The target is the UPF0231 protein CRM76_17390 from Gammaproteobacteria: MDYEFRHDIGGQVVAVFSMGHEAVGHWLNEEVKGDLTLVTEIEQAAAELKGSERQWQRVGHEYTLWLDSEEVMVRANQLALEGDELDEGMRYYDEESLALCGLEDFLQVLSRYRSFILRR

The starting binder is a 121-residue nanobody: QVQLQESGGGLVQPGGSLRLSCAASGFTFSNFLMSWVRQAPGEGREWVSFIGWKDGSTYYADSVKGRFTIARDNVKNTLYLLMDSLKSDDTAVYYCAKLDRLRGGKLKIYWGQGTQVTVSS

This is the structural model for those sequences.
Amino acid sequence: MDYEFRHDIGGQVVAVFSMGHEAVGHWLNEEVKGDLTLVTEIEQAAAELKGSERQWQRVGHEYTLWLDSEEVMVRANQLALEGDELDEGMRYYDEESLALCGLEDFLQVLSRYRSFILRR
Amino acid sequence: QVQLQESGGGLVQPGGSLRLSCAASGFTFSNFLMSWVRQAPGEGREWVSFIGWKDGSTYYADSVKGRFTIARDNVKNTLYLLMDSLKSDDTAVYYCAKLDRLRGGKLKIYWGQGTQVTVSS
Repeated sequence: MDYEFRHDIGGQVVAVFSMGHEAVGHWLNEEVKGDLTLVTEIEQAAAELKGSERQWQRVGHEYTLWLDSEEVMVRANQLALEGDELDEGMRYYDEESLALCGLEDFLQVLSRYRSFILRR
Repeated sequence: QVQLQESGGGLVQPGGSLRLSCAASGFTFSNFLMSWVRQAPGEGREWVSFIGWKDGSTYYADSVKGRFTIARDNVKNTLYLLMDSLKSDDTAVYYCAKLDRLRGGKLKIYWGQGTQVTVSS
């Protein structure tokens, strides 16, 4: 999972993720927007999940974050409902709508995001 | 066994209000993201609103934002949709849904039987 953080022309922090993980960048840019209190809350939630089968989620305005002790999923709230089987009709290859990554990799993303924001 | 039973639909005039309820059983209601989905005649299904379990975070589709309110009662295991300022475009079958996240990036969705809402002048 390749990514970088930078400032746009307006001075806002922008996360840019490689192909397959664009939804993680979109969630950081649209939902988190530099809110380090939210980052800390997520890190604490992840620590509490260690060794359990429990899940944690946060519904945003456009994206929902889901995590358990092993994986993180970012999904668009308007993910398409398709097909006759409503319980498995989700698309899994749309990088703009859904991304999946390991929990450790995601926590490293959050750590580097915090460091980038605090340097400025 | 997951069971979801919607109620509270009916016929209303434009500008009217309804409150939908969804009685849930067969799972620990307070541990799951719950949602409302609707399907208008001849159309696909549309996500209307979600509500999270711990922090009460919510999502609303742009088409209903400001008019609809999702709420949950974790003591009564009941999900609500308060609908105000109803329009003819809100005519649909409304479904309560339980969303489970499965490993490997899959979602499993359990549906109720639906309740009909008809908005006509």

Residues are numbered sequentially along each chain, not by an antibody scheme. The site lies across target strands bearing Q57, V59, W66, E71, M73 and R75, and takes in an acidic loop at D68 to E70 and another loop at N77 to L81. Every structure and outcome here is predicted by computer, not measured. Each trial edits the baseline, the best design so far.

Binder L33 in CDR1 rests against target Q57, V59 and W66, while G52 in CDR2 grazes the first two. Will L33S with G52T let the binder engage the target more strongly? No, far less strongly, the model predicts, and it finds no reliable pose. Serine may leave a gap or threonine may crowd the strand, but the pair hides which matters.

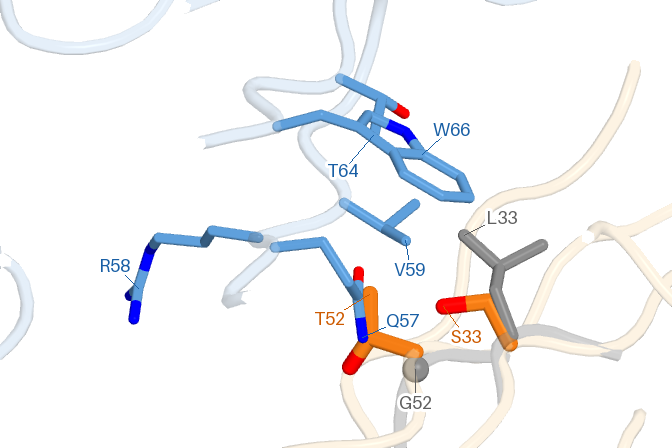
L33S and G52T on the baseline's pose near target Q57, V59 and W66, with old side chains gray, new ones orange and target residues blue. Here and below, any dashes link polar atoms that lie close in one sampled model; a bond that most other predictions lack is treated as absent in the text.

In CDR3, binder R103 forms salt bridges with target D68 and E70, and binder L107 lies against target M73 and R75. Do R103H and L107D weaken the interaction? Yes, the predicted interaction weakens, and the new contacts are uncertain. Mostly neutral histidine probably suits the acidic loop poorly, and aspartate puts a charge where a hydrophobic side chain sat.

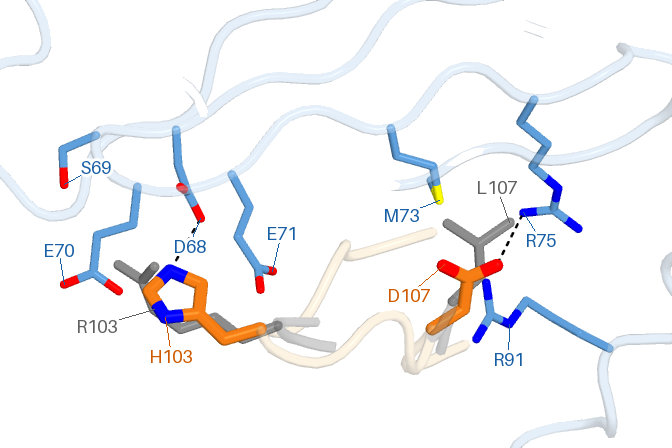
R103H and L107D with target D68, E70, M73 and R75.

Binder K106, also in CDR3, leans on target Y92. Is the K106T variant an improvement over the baseline? No, it is a predicted step backward, with no dependable placement. Threonine is short and branched, so it may not reach the ring that lysine touches.

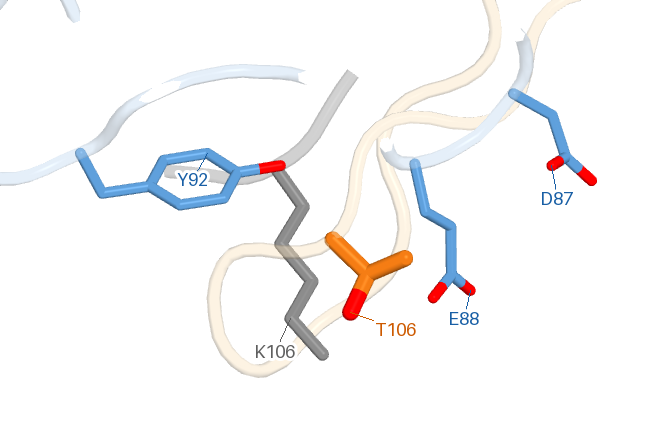
K106T on the baseline's pose, near target D87, E88 and Y92.

Binder S57 in CDR2 touches target V59 and hydrogen-bonds to its backbone, while binder R103 pairs with the acidic loop. Is it true that S57A with R103P would leave binding unaffected? No, computed binding would drop sharply, leaving the pose unresolved. Both edits remove polar groups, and proline may also distort CDR3, so neither can be blamed alone.

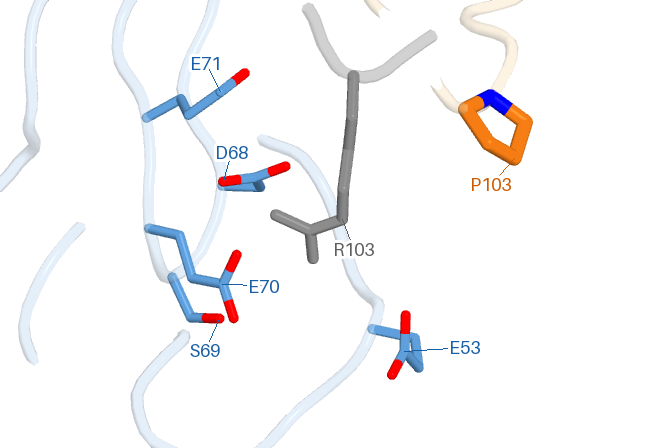
R103P on the baseline's pose, near target D68, E70 and E71.

Binder Y59 in CDR2 sits against target N77 and Q78, with a hydrogen bond to the latter. If the Y59N variant were made, would it lose grip on the target? Yes, its predicted grip would loosen greatly, and no clear pose emerges. Asparagine can form hydrogen bonds, but probably lacks the reach and flat surface of tyrosine.

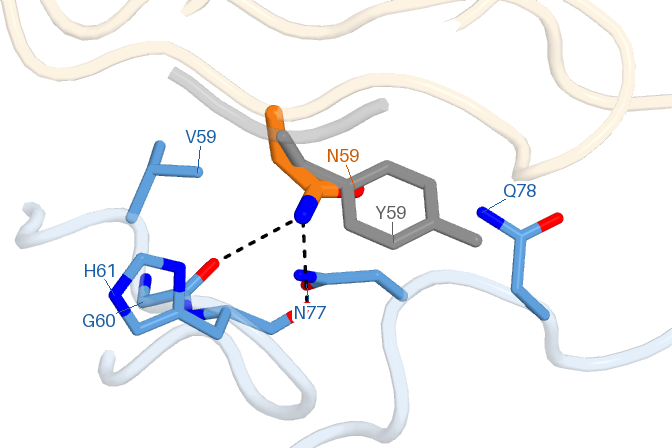
Y59N with target H61, N77 and Q78.

Binder W53 in CDR2 covers target Q55, W56 and Q57. Will W53A let the binder engage the target more strongly? No, much less strongly in the model, which cannot place it with confidence. With the surrounding loops as they stand, a methyl group apparently does not make up for the lost ring.

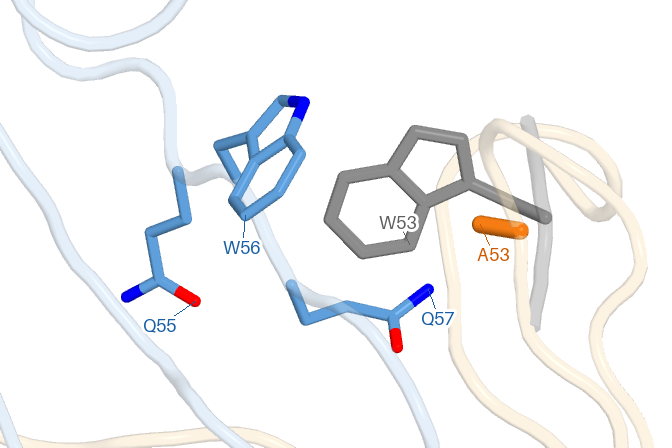
W53A on the baseline's pose, beside target Q55, W56 and Q57.

Binder I109 in CDR3 only brushes target L81. Does I109F weaken the interaction? Yes, it weakens the modelled interaction. So faint a contact explains little, and the variant offers no trustworthy pose to inspect.

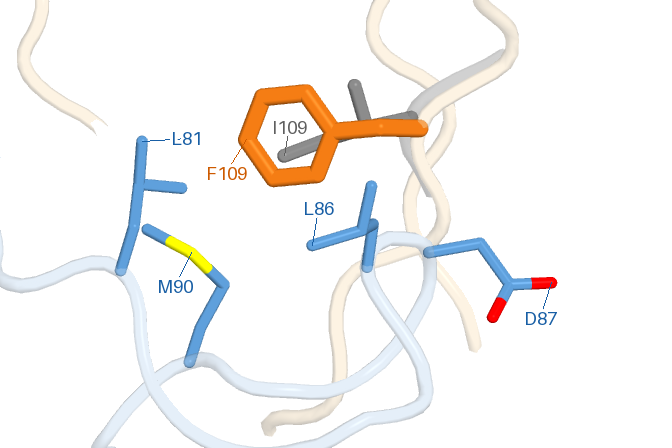
I109F on the baseline's pose, near target L81, L86 and M90.

Binder F50 in CDR2 presses against target V59 and N77. Is the F50S variant an improvement over the baseline? No, the prediction is a long step backward, without a settled pose. Phenylalanine spans a target strand and a loop, and small, polar serine likely leaves that space unfilled.

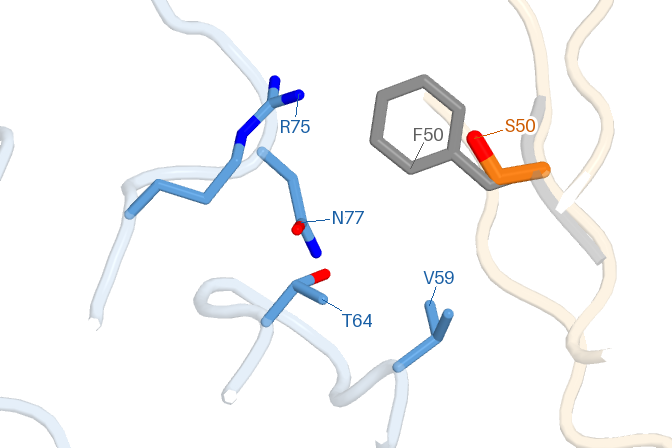
F50S on the baseline's pose, near target V59, T64 and N77.

In CDR3, binder D100 just reaches target W66, and binder K106 meets target Y92. Is it true that D100F with K106M would leave binding unaffected? No, predicted binding would fall steeply, and the new contacts cannot be read. Replacing two charged residues with hydrophobic ones may reshape the loop, though their shares are unknown.

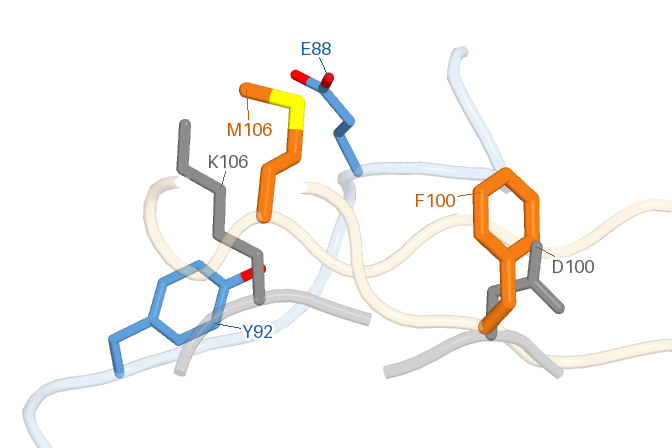
D100F and K106M on the baseline's pose, with target E88 and Y92.

The backbone of binder G104 in CDR3 hydrogen-bonds to target E71, and binder L107 contacts target M73 and R75. If G104T and L107F were made together, would the binder lose grip? Yes, its grip is expected to loosen, and its position is uncertain. Threonine may resist a turn that glycine allows, or phenylalanine may fit poorly in leucine's place.

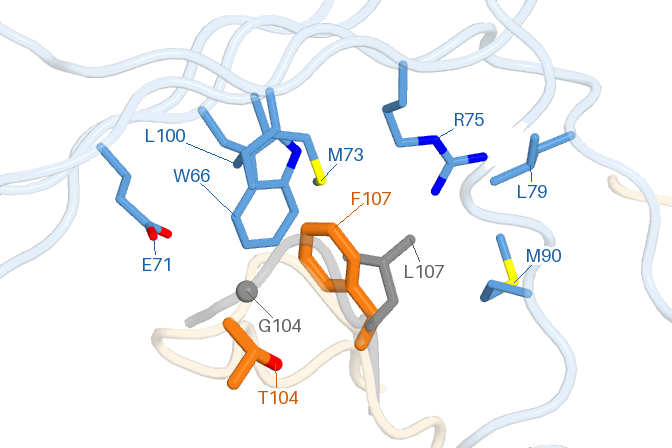
G104T and L107F on the baseline's pose, near target E71, M73 and R75.

Recall that binder W53 lies along target Q55 to Q57, and binder K106 against target Y92. Will W53A with K106R let the binder engage more strongly? No, far less strongly by prediction, again without a clear pose. W53A alone fares similarly, so arginine evidently offers no rescue, and its own effect stays hidden.

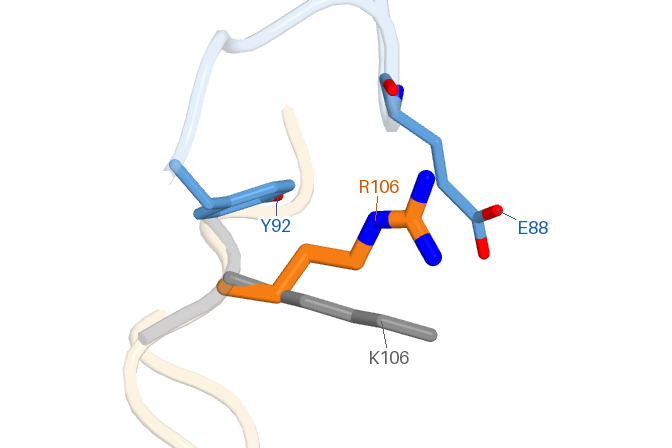
K106R on the baseline's pose, near target E88 and Y92.

Return to binder L33, nestled among target Q57, V59 and W66. Does L33F weaken the interaction? Yes, the computed interaction weakens, and no firm arrangement emerges. Phenylalanine is hydrophobic too, which suggests that size and shape matter in this spot.

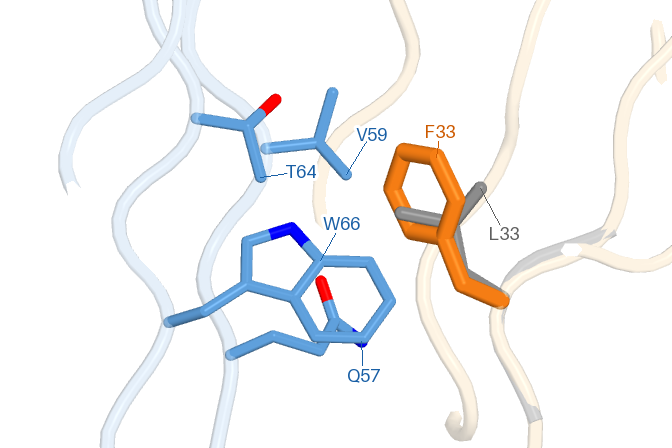
L33F on the baseline's pose, among target Q57, V59, T64 and W66.

Binder R101 in CDR3 forms salt bridges with target D68 and E71, lies against W66, E71 and M73, and hydrogen-bonds through its backbone to target Q55. Is the R101W variant an improvement over the baseline? Yes, a predicted improvement, and it becomes the baseline. Tryptophan keeps the backbone bond and touches target Q55, W66, L67, D68, E71, V72 and M73. The pose shifts: binder W53 gains a hydrogen bond to target Q57, the backbone of binder G105 gains one to target R75, and binder Y59 loses its packing against target Q78. Broad coverage of this partly hydrophobic patch seems to outweigh the salt bridges.

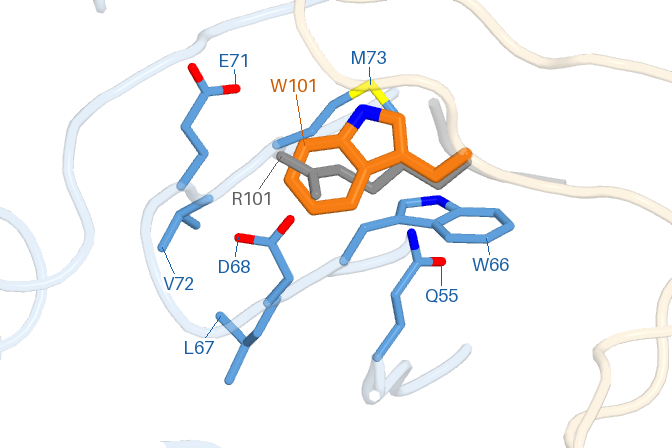
R101W with target Q55, W66, D68, E71 and M73.

Binder D55 in CDR2 now has a salt bridge to target R58, while binder R103 pairs with target D68 and E70 and touches E71. Is it true that D55S with R103P would leave binding unaffected? No, modelled binding would drop heavily, with no reliable pose. Losing either set of charge pairs could be responsible, as could proline's constraint on the backbone.

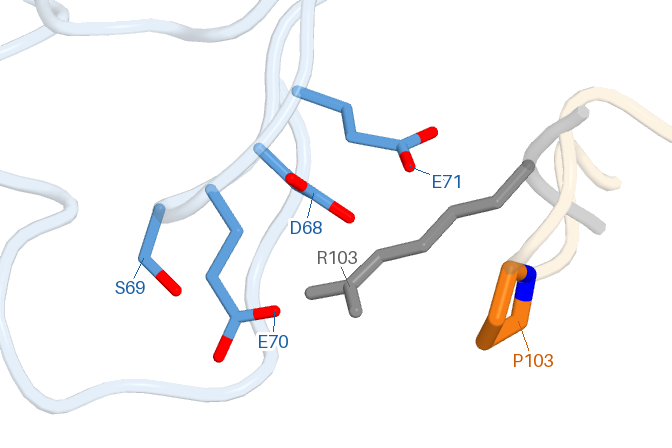
R103P on the baseline's pose, beside target D68, S69, E70 and E71.

Binder Y59 still touches target N77 and hydrogen-bonds to Q78. If Y59N were made on this baseline, would the binder lose grip? Yes, its computed grip would loosen greatly, leaving its placement unclear. The shorter side chain appears no better suited to the shifted pose.

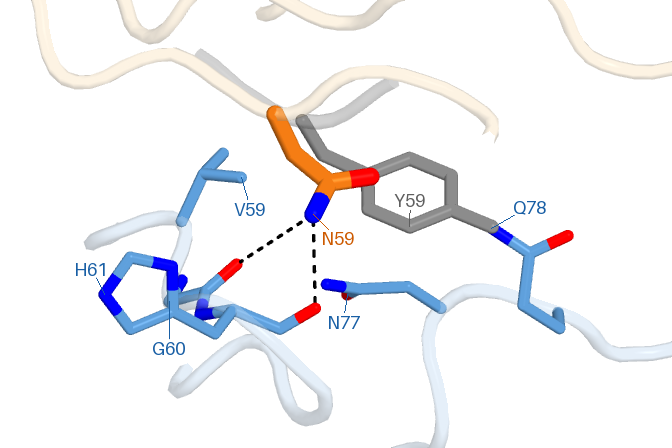
Y59N with target V59, N77 and Q78.

Binder W53 contacts and hydrogen-bonds to target Q57, and binder S57 touches target V59 and bonds to its backbone. Will W53G with S57G let the binder engage more strongly? Yes, more strongly in the prediction, and both edits join R101W in the baseline. The glycines merely graze target Q57 and V59, so their contacts do not explain the gain. A more flexible CDR2 may settle better, but neither edit is isolated. The contrast with W53A could reflect glycine's freedom, the accompanying S57G or the presence of R101W.

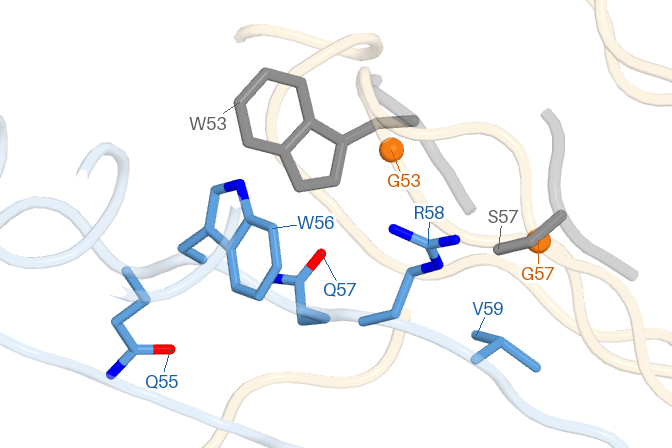
W53G and S57G along target Q55 to V59.

In this baseline, binder Y59 rests on target N77 without its hydrogen bond to Q78. Does Y59L weaken the interaction? Yes, the predicted interaction weakens severely, and no convincing pose remains. Hydrophobic character alone seems insufficient to replace tyrosine.

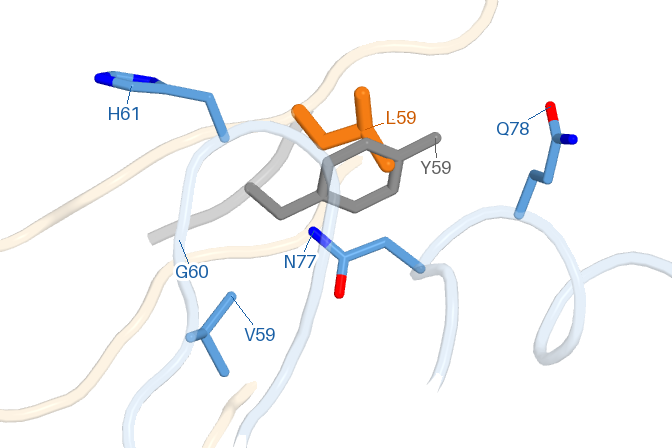
Y59L with target G60, H61, N77 and Q78.

Binder D55 now sits near the like charge of target E41, and binder Y59 remains against target N77. Is D55S with Y59H an improvement over the baseline? No, it is a large predicted step backward, with unresolved contacts. Any relief of repulsion is apparently outweighed. The other Y59 edits cast suspicion on histidine, although D55S is never tested alone.

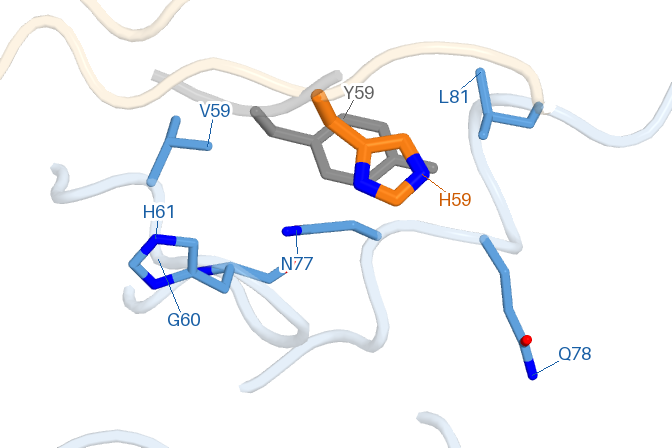
Y59H with target H61, N77, Q78 and L81.

The best design overall carries W53G, S57G and R101W: QVQLQESGGGLVQPGGSLRLSCAASGFTFSNFLMSWVRQAPGEGREWVSFIGGKDGGTYYADSVKGRFTIARDNVKNTLYLLMDSLKSDDTAVYYCAKLDWLRGGKLKIYWGQGTQVTVSS

It is predicted to bind far better than the start, with moderate confidence in the modelled interface.

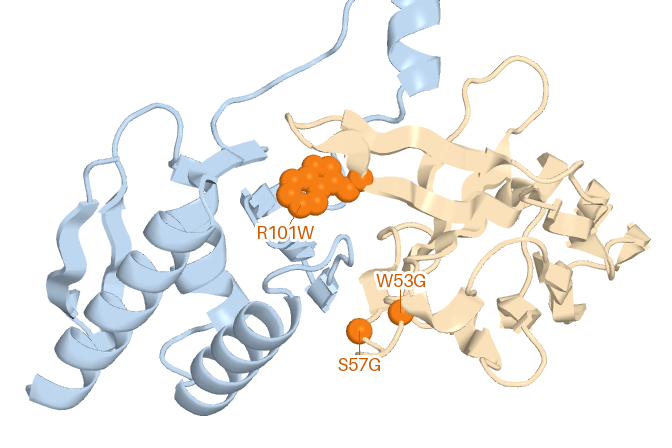
The final complex, with the target pale blue, the binder pale orange and the changes W53G, S57G and R101W as orange spheres.

What, then, does this target want from a binder? The predictions favor tryptophan at binder position 101, spread over the target strands around W66 and M73. Alongside it they favor the binder's medium-sized, hydrophobic L33 against target Q57, V59 and W66, and its aromatic F50 and Y59 at target N77. Binder R103 suits the acidic loop and binder L107 suits the patch by target R75, though both are tested only in paired edits. The binder's framework residues V37, W47 and W111 surround target L81 in the model but go untested.

Glycines at binder positions 53 and 57 are favored as a pair in the presence of W101, whereas alanine at 53 fares badly in the starting design. The predictions argue against phenylalanine at binder positions 33 or 109, serine at 50, threonine at 106 and variants with proline at 103. Above all, they favor keeping binder Y59, since every variant that replaces it falls far behind.